Side-chain swaps in a minibinder against a bacterial pyrophosphokinase

The surface covered by the binder was a largely helical patch of bacterial 2-amino-4-hydroxy-6-hydroxymethyldihydropteridine pyrophosphokinase, where nonpolar side chains lay among polar and charged ones. All structures and outcomes described here were computed, and none was tested experimentally.

Target sequence: MNTVIIGVGSNIDAERNVSVAKRMLGEKLRVLGESKFVRTKPIGSREQQDFLNGSLLIETRLGCKQLKTLLKGVEVSLGRGVGEDRYGPRKMDLDILVWNGEIVDPDVYERGFLRRSVIELCPELEKTLKEGRGAV

Starting sequence of the 67-residue binder: NEEEEEEEQEEEEEAIANSILKQLFKTSPSERDRMIREIERLQREYPDGTPKFREKLQNMLEIFRLQ

Predicted starting complex, target first:
């Protein structure tokens, strides 16, 4: 049994797509909790909808490779597979951030909204994340 | 032409993989065995598939088996 934190992000129909993604994931995984979801404006010159970002704490018997494959299935189901491999808008981004208490995506150290969502779901990682930032 | 053949194989493999990925969320538990048999058939039909494709097929097979 594995405990995992999954990052969830969308900037196309974000409220709807996040809601659908949560439902799809809940049908296959045990969702133990979710962080607050926050809106951020796109950075740069493009006029796009705001990103909606948050994280889910889940439990699964799947290994890491199988879970990555399942997450891809959600992304493909919400997106039109071909359009998602271009520079276009992102209907759904799903990333494994923490695996059995270990941070596995370095973006958690670099992006404040990810770091905050991970600490909300797993408070014991706060010390690790502060020490990693201090070291760099 | 070797480049065209490689691109065509990768496109075919990607289309097949995406079709199966979508089925992960559409298949009821009662249809699970049918999907397992379909993936096993694809493994036999593509013995020379790219390593990435063969790994995706195996991962999807294991997901269905755990349902």
């Amino acid at each position: 049994m594995n405990t995992v934190i999954i990052g969830v992000g969308s900037n196309i129909d974000a409220e709807r797509n996040v809601s659908v993604a949560k439902r799809m994931l809940g049908e296959k995984l045990r969702v133990l909790g979710e962080s607050k979801f926050v809106r951020t404006k796109p950075i740069g010159s493009r006029e796009q909808q705001d990103f909606l970002n948050g994280s889910l704490l889940i439990e699964t018997r799947l290994g890491c490779k199988q879970l990555k494959t399942l997450l891809k299935g959600v992304e493909v189901s919400l997106g039109r597979g071909v359009g998602e491999d271009r520079y276009g808008p992102r209907k759904m981004d799903l990333d494994i951030l923490v695996w059995n208490g270990e941070i596995v995506d370095p973006d958690v150290y670099e992006r404040g909204f990810l770091r905050r969502s991970v600490i909300e779901l797993c408070p014991e990682l706060e010390k690790t994340l502060k020490e990693g930032r201090g070291a760099v | 032409n070797e480049e065209e053949e490689e691109e065509e194989q990768e496109e075919e493999e990607e289309a097949i993989a995406n079709s199966i990925l979508k089925q992960l969320f559409k298949t009821s538990p009662s249809e699970r065995d049918r999907m397992i048999r379909e993936i096993e058939r694809l493994q036999r039909e593509y013995p020379d598939g790219t390593p990435k494709f063969r790994e995706k097929l195996q991962n999807m097979l294991e997901i269905f088996r755990l349902q």

The binder met this patch through its first helix, with Asn18, Leu21, Lys22, Leu24 and Phe25, and its third, with Glu55, Asn59, Glu62 and Ile63. Each design was made from the best one so far, termed the parent sequence, and compared with it.

Versus the starting sequence, a design combining Leu24 to Trp, Glu55 to Phe, Ile63 to Phe and Leu66 to Glu was predicted to bind far worse. Glu55 had formed a salt bridge with target Lys65, and Leu24 and Ile63 had both rested against target Leu70. The variant could not be placed reliably on the target. Crowding and loss of the charge pair were plausible causes, but no swap was isolated.

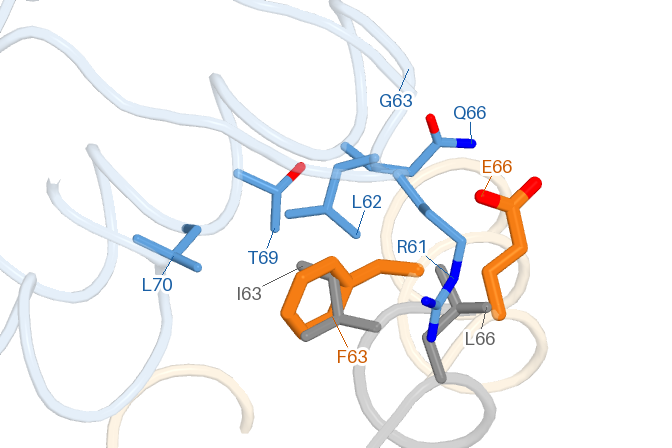
Ile63 to Phe and Leu66 to Glu, with old side chains in gray and new ones in orange, near target Arg61, Leu62, Gln66 and Leu70 in blue. Only one of the repeated predictions is pictured each time, with dashes for its possible hydrogen bonds; the text follows the consensus of the predictions, so the two can differ.

When Phe25 to Pro and Glu55 to Asp were introduced into the parent sequence, predicted binding was weakened. Phe25 had lain against target Met24, Lys28, Leu70, Gly73 and Val74, whereas proline, which also tends to distort helices, no longer reached Lys28 or Leu70. The shorter Asp55 only grazed target Lys65, so either swap could have contributed.

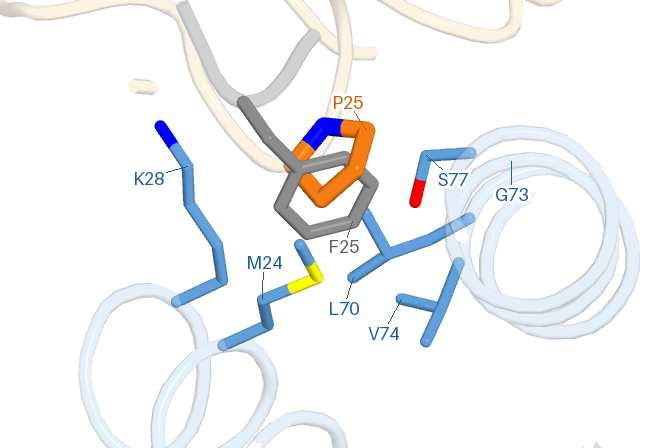
Phe25 to Pro, with target Met24, Lys28, Leu70, Gly73 and Val74.

Leu21 to Tyr with Glu62 to Thr seemed neutral for modelled binding. Tyrosine kept the leucine's contacts with target Thr69 and Gly73 and added Lys72 and Val76, while Thr62 touched target Gln66 without the glutamate's hydrogen bond. A gain may have offset a loss, or neither may have mattered. The parent sequence was retained.

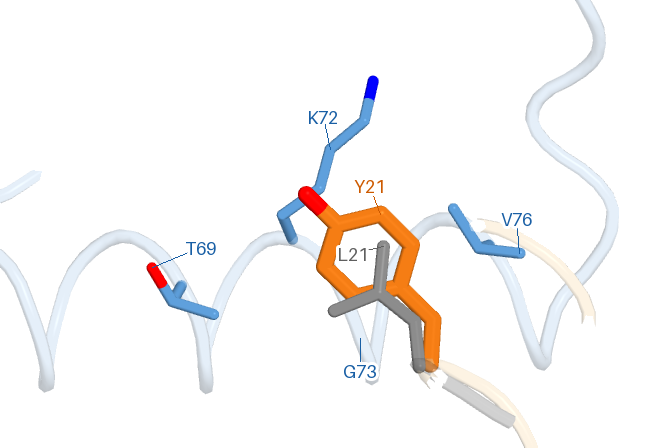
Leu21 to Tyr, with target Thr69, Lys72, Gly73 and Val76.

Relative to the parent sequence, Asn18 to Gln was predicted to bind worse. Both amides lay against target Val76, and the contacts did not explain the cost of the extra methylene group.

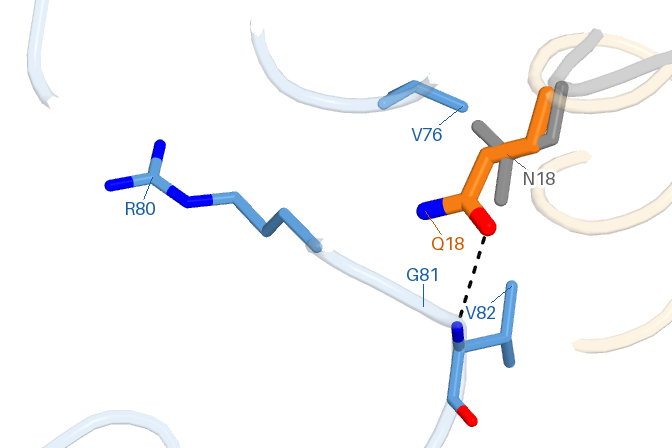
Asn18 to Gln, near target Val76, Arg80 and Val82.

When Leu24 to Ile was introduced, computed binding improved, and this design became the parent sequence. The backbone hydrogen bond to target Lys28 persisted, while contact with target Leu70 was lost. Isoleucine branches closer to the backbone than leucine, but nothing in the contacts accounted for the gain.

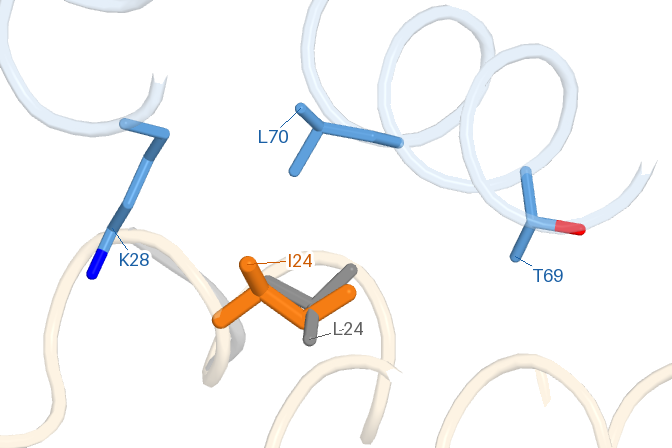
Leu24 to Ile, with target Lys28, Thr69 and Leu70.

Lys22 to Ile with Met60 to Val appeared to help predicted binding, and both were carried forward. Residue 22 stayed against target Val76, residue 60 in the third helix still only brushed target Thr69, and binder Ile24 gained contact with target Leu70. Isoleucine may have suited the nonpolar valine better than lysine did, although the swaps were not tested separately.

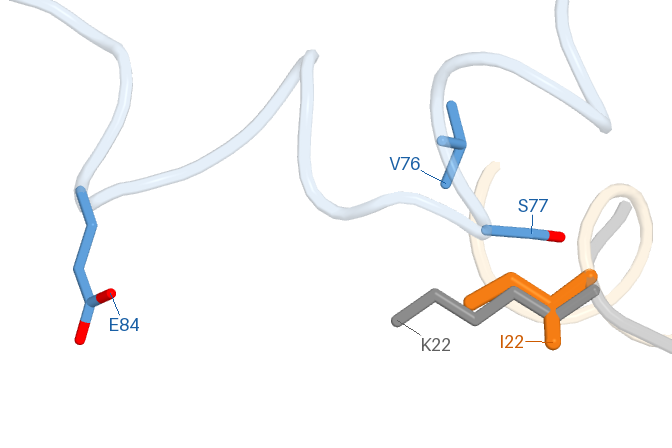
Lys22 to Ile, near target Val76, Ser77 and Glu84.

Against the new parent sequence, Ile24 to Val, Phe25 to Ala, Val60 to Leu and Gln67 to His together gave far worse predicted binding. No dependable bound structure emerged. Residues 60 and 67 had made only marginal contact, so removal of the ring that covered target Met24, Leu70 and Val74 was a likely, though unproven, cause.

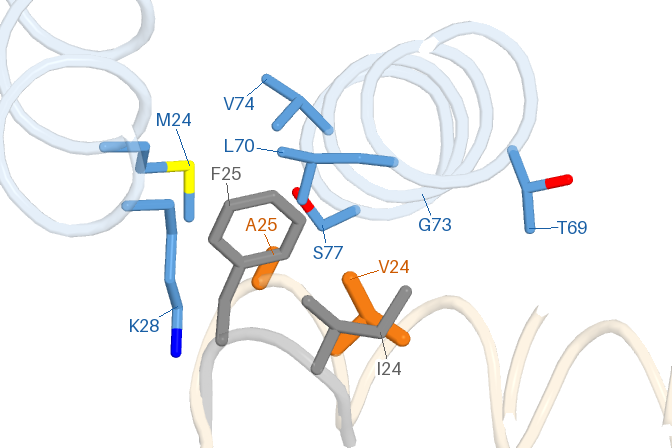
Phe25 to Ala and Ile24 to Val, with target Met24, Lys28, Leu70 and Val74.

When Leu21 to Tyr, Phe25 to Tyr, Glu55 to Lys and Ile63 to Glu were introduced, modelled binding was greatly weakened, and the binder's placement became uncertain. In the parent arrangement, Lys55 would face the like charge of target Lys65, Glu63 would sit by target Leu62 and Leu70, and Tyr25 would bring a hydroxyl into a mostly nonpolar site. Any of these could have been costly.

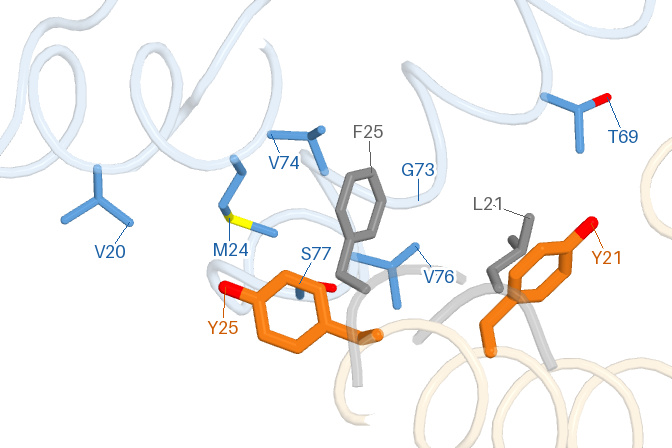
Phe25 to Tyr and Leu21 to Tyr, superimposed on the earlier design's pose, near target Met24, Thr69, Gly73 and Val76.

The combination of Ile22 to Phe, Ile24 to Leu, Glu62 to Val and Leu66 to Asn seemed to hurt predicted binding severely. Residue 22 shifted from target Val76 to Ser77, Val62 could not hydrogen-bond to target Gln66, and loop residue 66 largely withdrew from target Leu62. Residue 24 kept its contacts, which suggested that the damage arose among the other swaps.

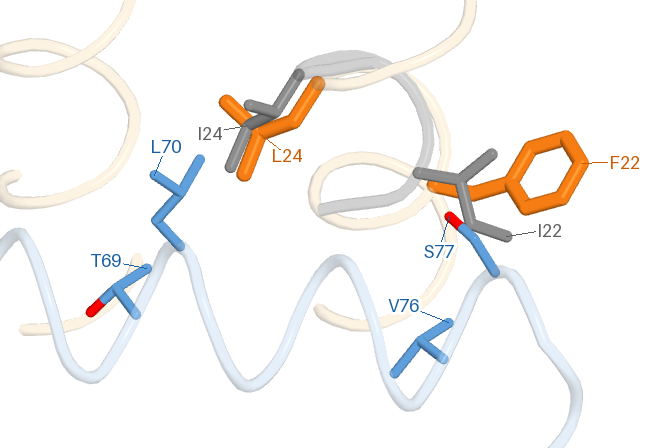
Ile24 to Leu and Ile22 to Phe, with target Thr69, Leu70, Val76 and Ser77.

Compared with the parent sequence, a design carrying Phe25 to Trp, Glu55 to Ile, Asn59 to Leu and Gln67 to Lys was expected to bind far worse. Tryptophan kept the phenylalanine's partners, reached target Leu25 and hydrogen-bonded to the backbone of target Leu70, while Lys67 gained a backbone hydrogen bond to target Arg61. However, the salt bridge to target Lys65 disappeared, as did the hydrogen bonds from Asn59 to target Gln66 and Thr69. The added contacts apparently did not compensate.

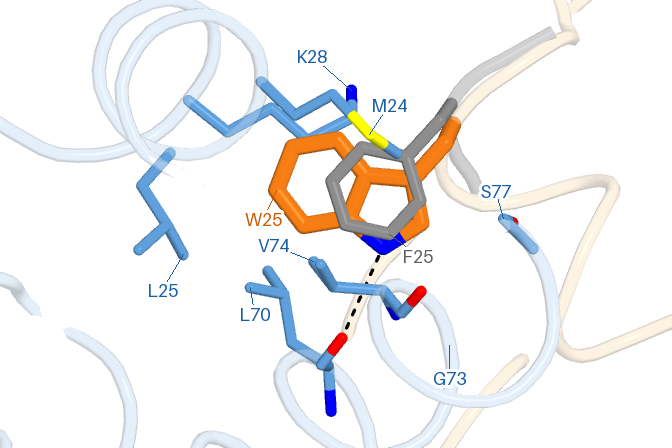
Phe25 to Trp, with target Met24, Leu25, Lys28, Leu70 and Val74.

When Ile20 to Leu, Asp48 to Asn, Lys52 to Glu and Lys56 to Leu were introduced, predicted binding improved, and all four entered the parent sequence. Residue 20 lay in the first helix, 48 in a loop, and 52 and 56 in the third helix, and none touched the target consistently before or after. Binder Leu21 gained contact with target Lys72. The benefit was probably indirect, perhaps through the binder's own packing or charge, and could not be assigned to one swap.

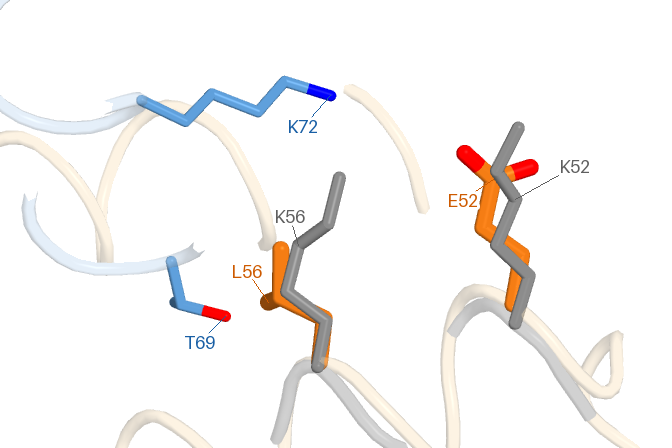
Lys56 to Leu and Lys52 to Glu, with target Thr69 and Lys72.

Ile24 to Leu, on its own, seemed neutral for computed binding, and isoleucine was kept. Both residues made the backbone hydrogen bond to target Lys28 and touched target Leu70. The earlier advantage of isoleucine may therefore have depended on the surrounding sequence.

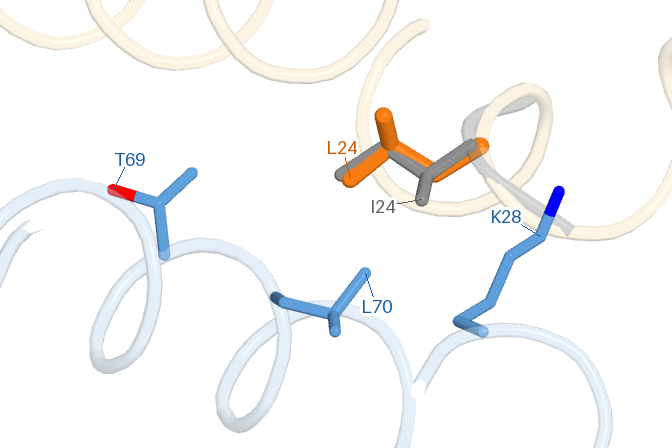
Ile24 to Leu, with target Lys28, Thr69 and Leu70.

Versus the parent sequence, Asn59 to Gly with Leu66 to Gln was predicted to bind worse. Glycine gave up the hydrogen bonds to target Gln66 and Thr69 and may also have loosened the third helix. Binder Gln66 only skimmed target Arg61 and Leu62, against which the leucine had rested.

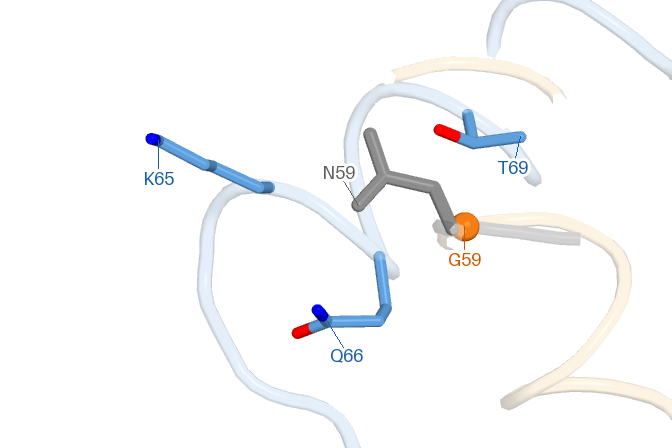
Asn59 to Gly, with target Lys65, Gln66 and Thr69.

When Leu21 to Pro was introduced, modelled binding was weakened. Leucine had spanned target Thr69, Lys72 and Gly73, a surface that proline scarcely reached. Binder Asn18 and Glu62 also lost packing contacts, consistent with a disturbed first helix shifting the wider interface.

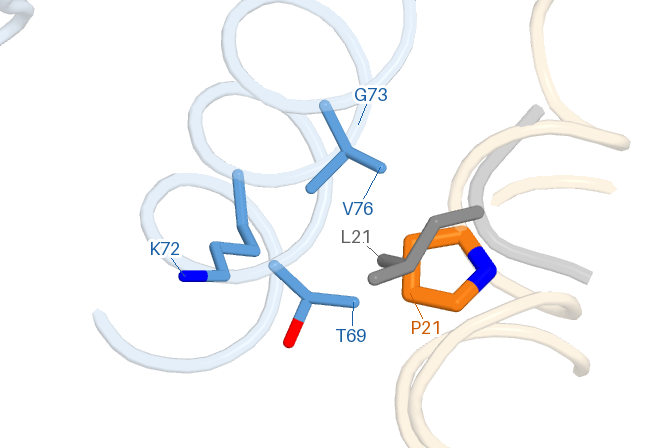
Leu21 to Pro, with target Thr69, Lys72, Gly73 and Val76.

Asn18 to Asp appeared to leave predicted binding unchanged and was not adopted. Aspartate still touched target Val76, although binder Asn59 and Ile63 lost packing against target Gln66 and Leu62, respectively. Taken with the glutamine result, this suggested that length mattered more than charge at position 18.

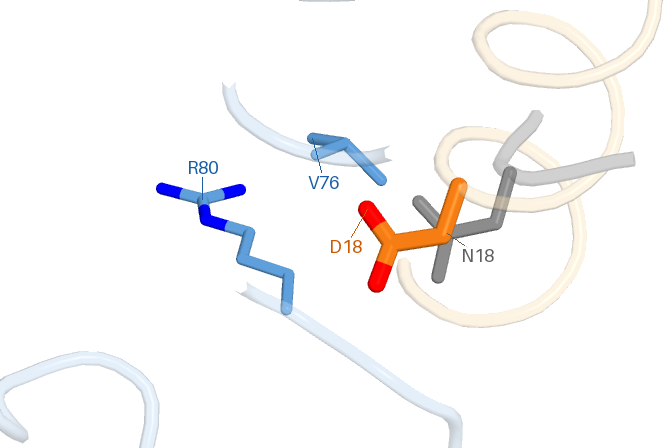
Asn18 to Asp, near target Val76 and Arg80.

Relative to the parent sequence, Phe25 to Glu was computed to bind worse. Glutamate retained target Gly73 and Val74 but lost Met24, Lys28 and Leu70, and binder Asn18 and Leu21 also shed contacts. A flexible, charged side chain was presumably a poor substitute for a flat ring on this mostly nonpolar surface.

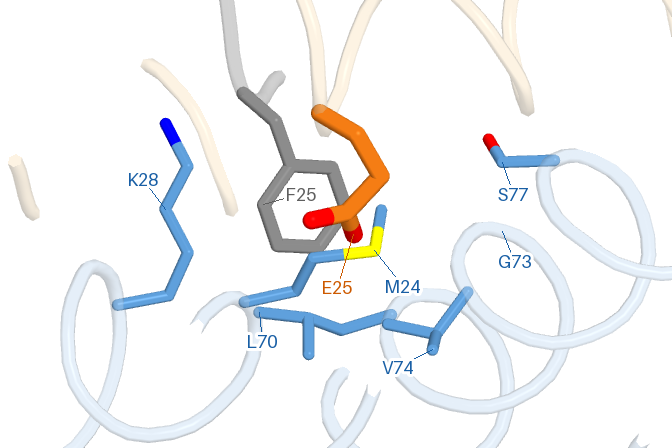
Phe25 to Glu, with target Met24, Lys28, Leu70, Gly73 and Val74.

Together, Leu21 to Phe, Phe25 to Trp, Glu55 to Ala and Asn59 to Phe seemed to hurt predicted binding greatly. Phe21 extended to target Val76, and Trp25 again reached target Leu25 and the Leu70 backbone. Yet Ala55 lost the salt bridge, Phe59 lost the asparagine's hydrogen bonds, and binder Asn18, Glu62 and Ile63 each lost some packing. Larger rings again appeared unable to replace matched polar groups.

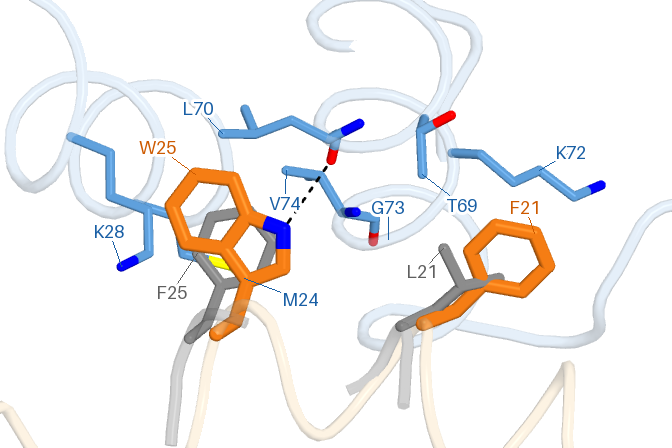
Phe25 to Trp and Leu21 to Phe, with target Met24, Lys28, Thr69, Leu70 and Lys72.

The best design overall carried Ile20 to Leu, Lys22 to Ile, Leu24 to Ile, Asp48 to Asn, Lys52 to Glu, Lys56 to Leu and Met60 to Val. It was predicted to bind far better than the starting sequence, and its interface was modelled with confidence.

Final sequence: NEEEEEEEQEEEEEAIANSLLIQIFKTSPSERDRMIREIERLQREYPNGTPEFRELLQNVLEIFRLQ

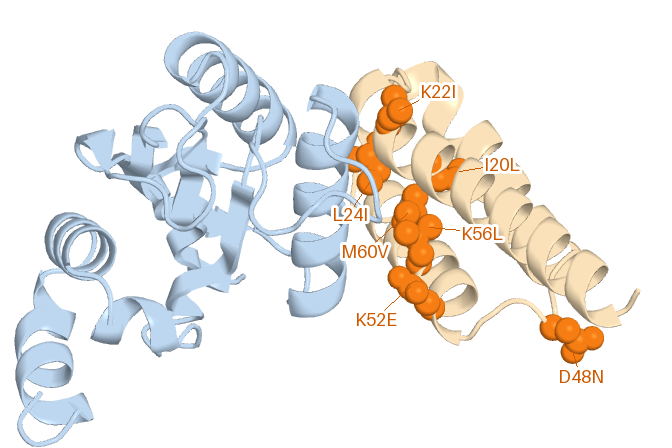
The whole final complex, with the target in pale blue, the binder in pale orange and side chains that differ from the start as orange spheres.

The predictions favored a first helix with a nonpolar face: Phe25 over target Met24, Leu70, Gly73 and Val74, Leu21 across target Thr69, Lys72 and Gly73, and Ile22 against target Val76. Position 24 accepted isoleucine or leucine, with its backbone bonded to target Lys28, and position 18 suited a short asparagine or aspartate. On the third helix they favored Glu55 opposite target Lys65, Asn59 hydrogen-bonded to target Gln66 and Thr69, and Glu62 beside target Gln66, followed by aliphatic Ile63 and loop residue Leu66 near target Leu62.

The predictions disfavored proline in the first helix, a small or charged residue at position 25, and combinations that traded the polar pairings at 55 and 59 for hydrophobic side chains, although much of this evidence came from grouped swaps. The predicted gains came from changes beside or away from the central contacts that left those contacts intact.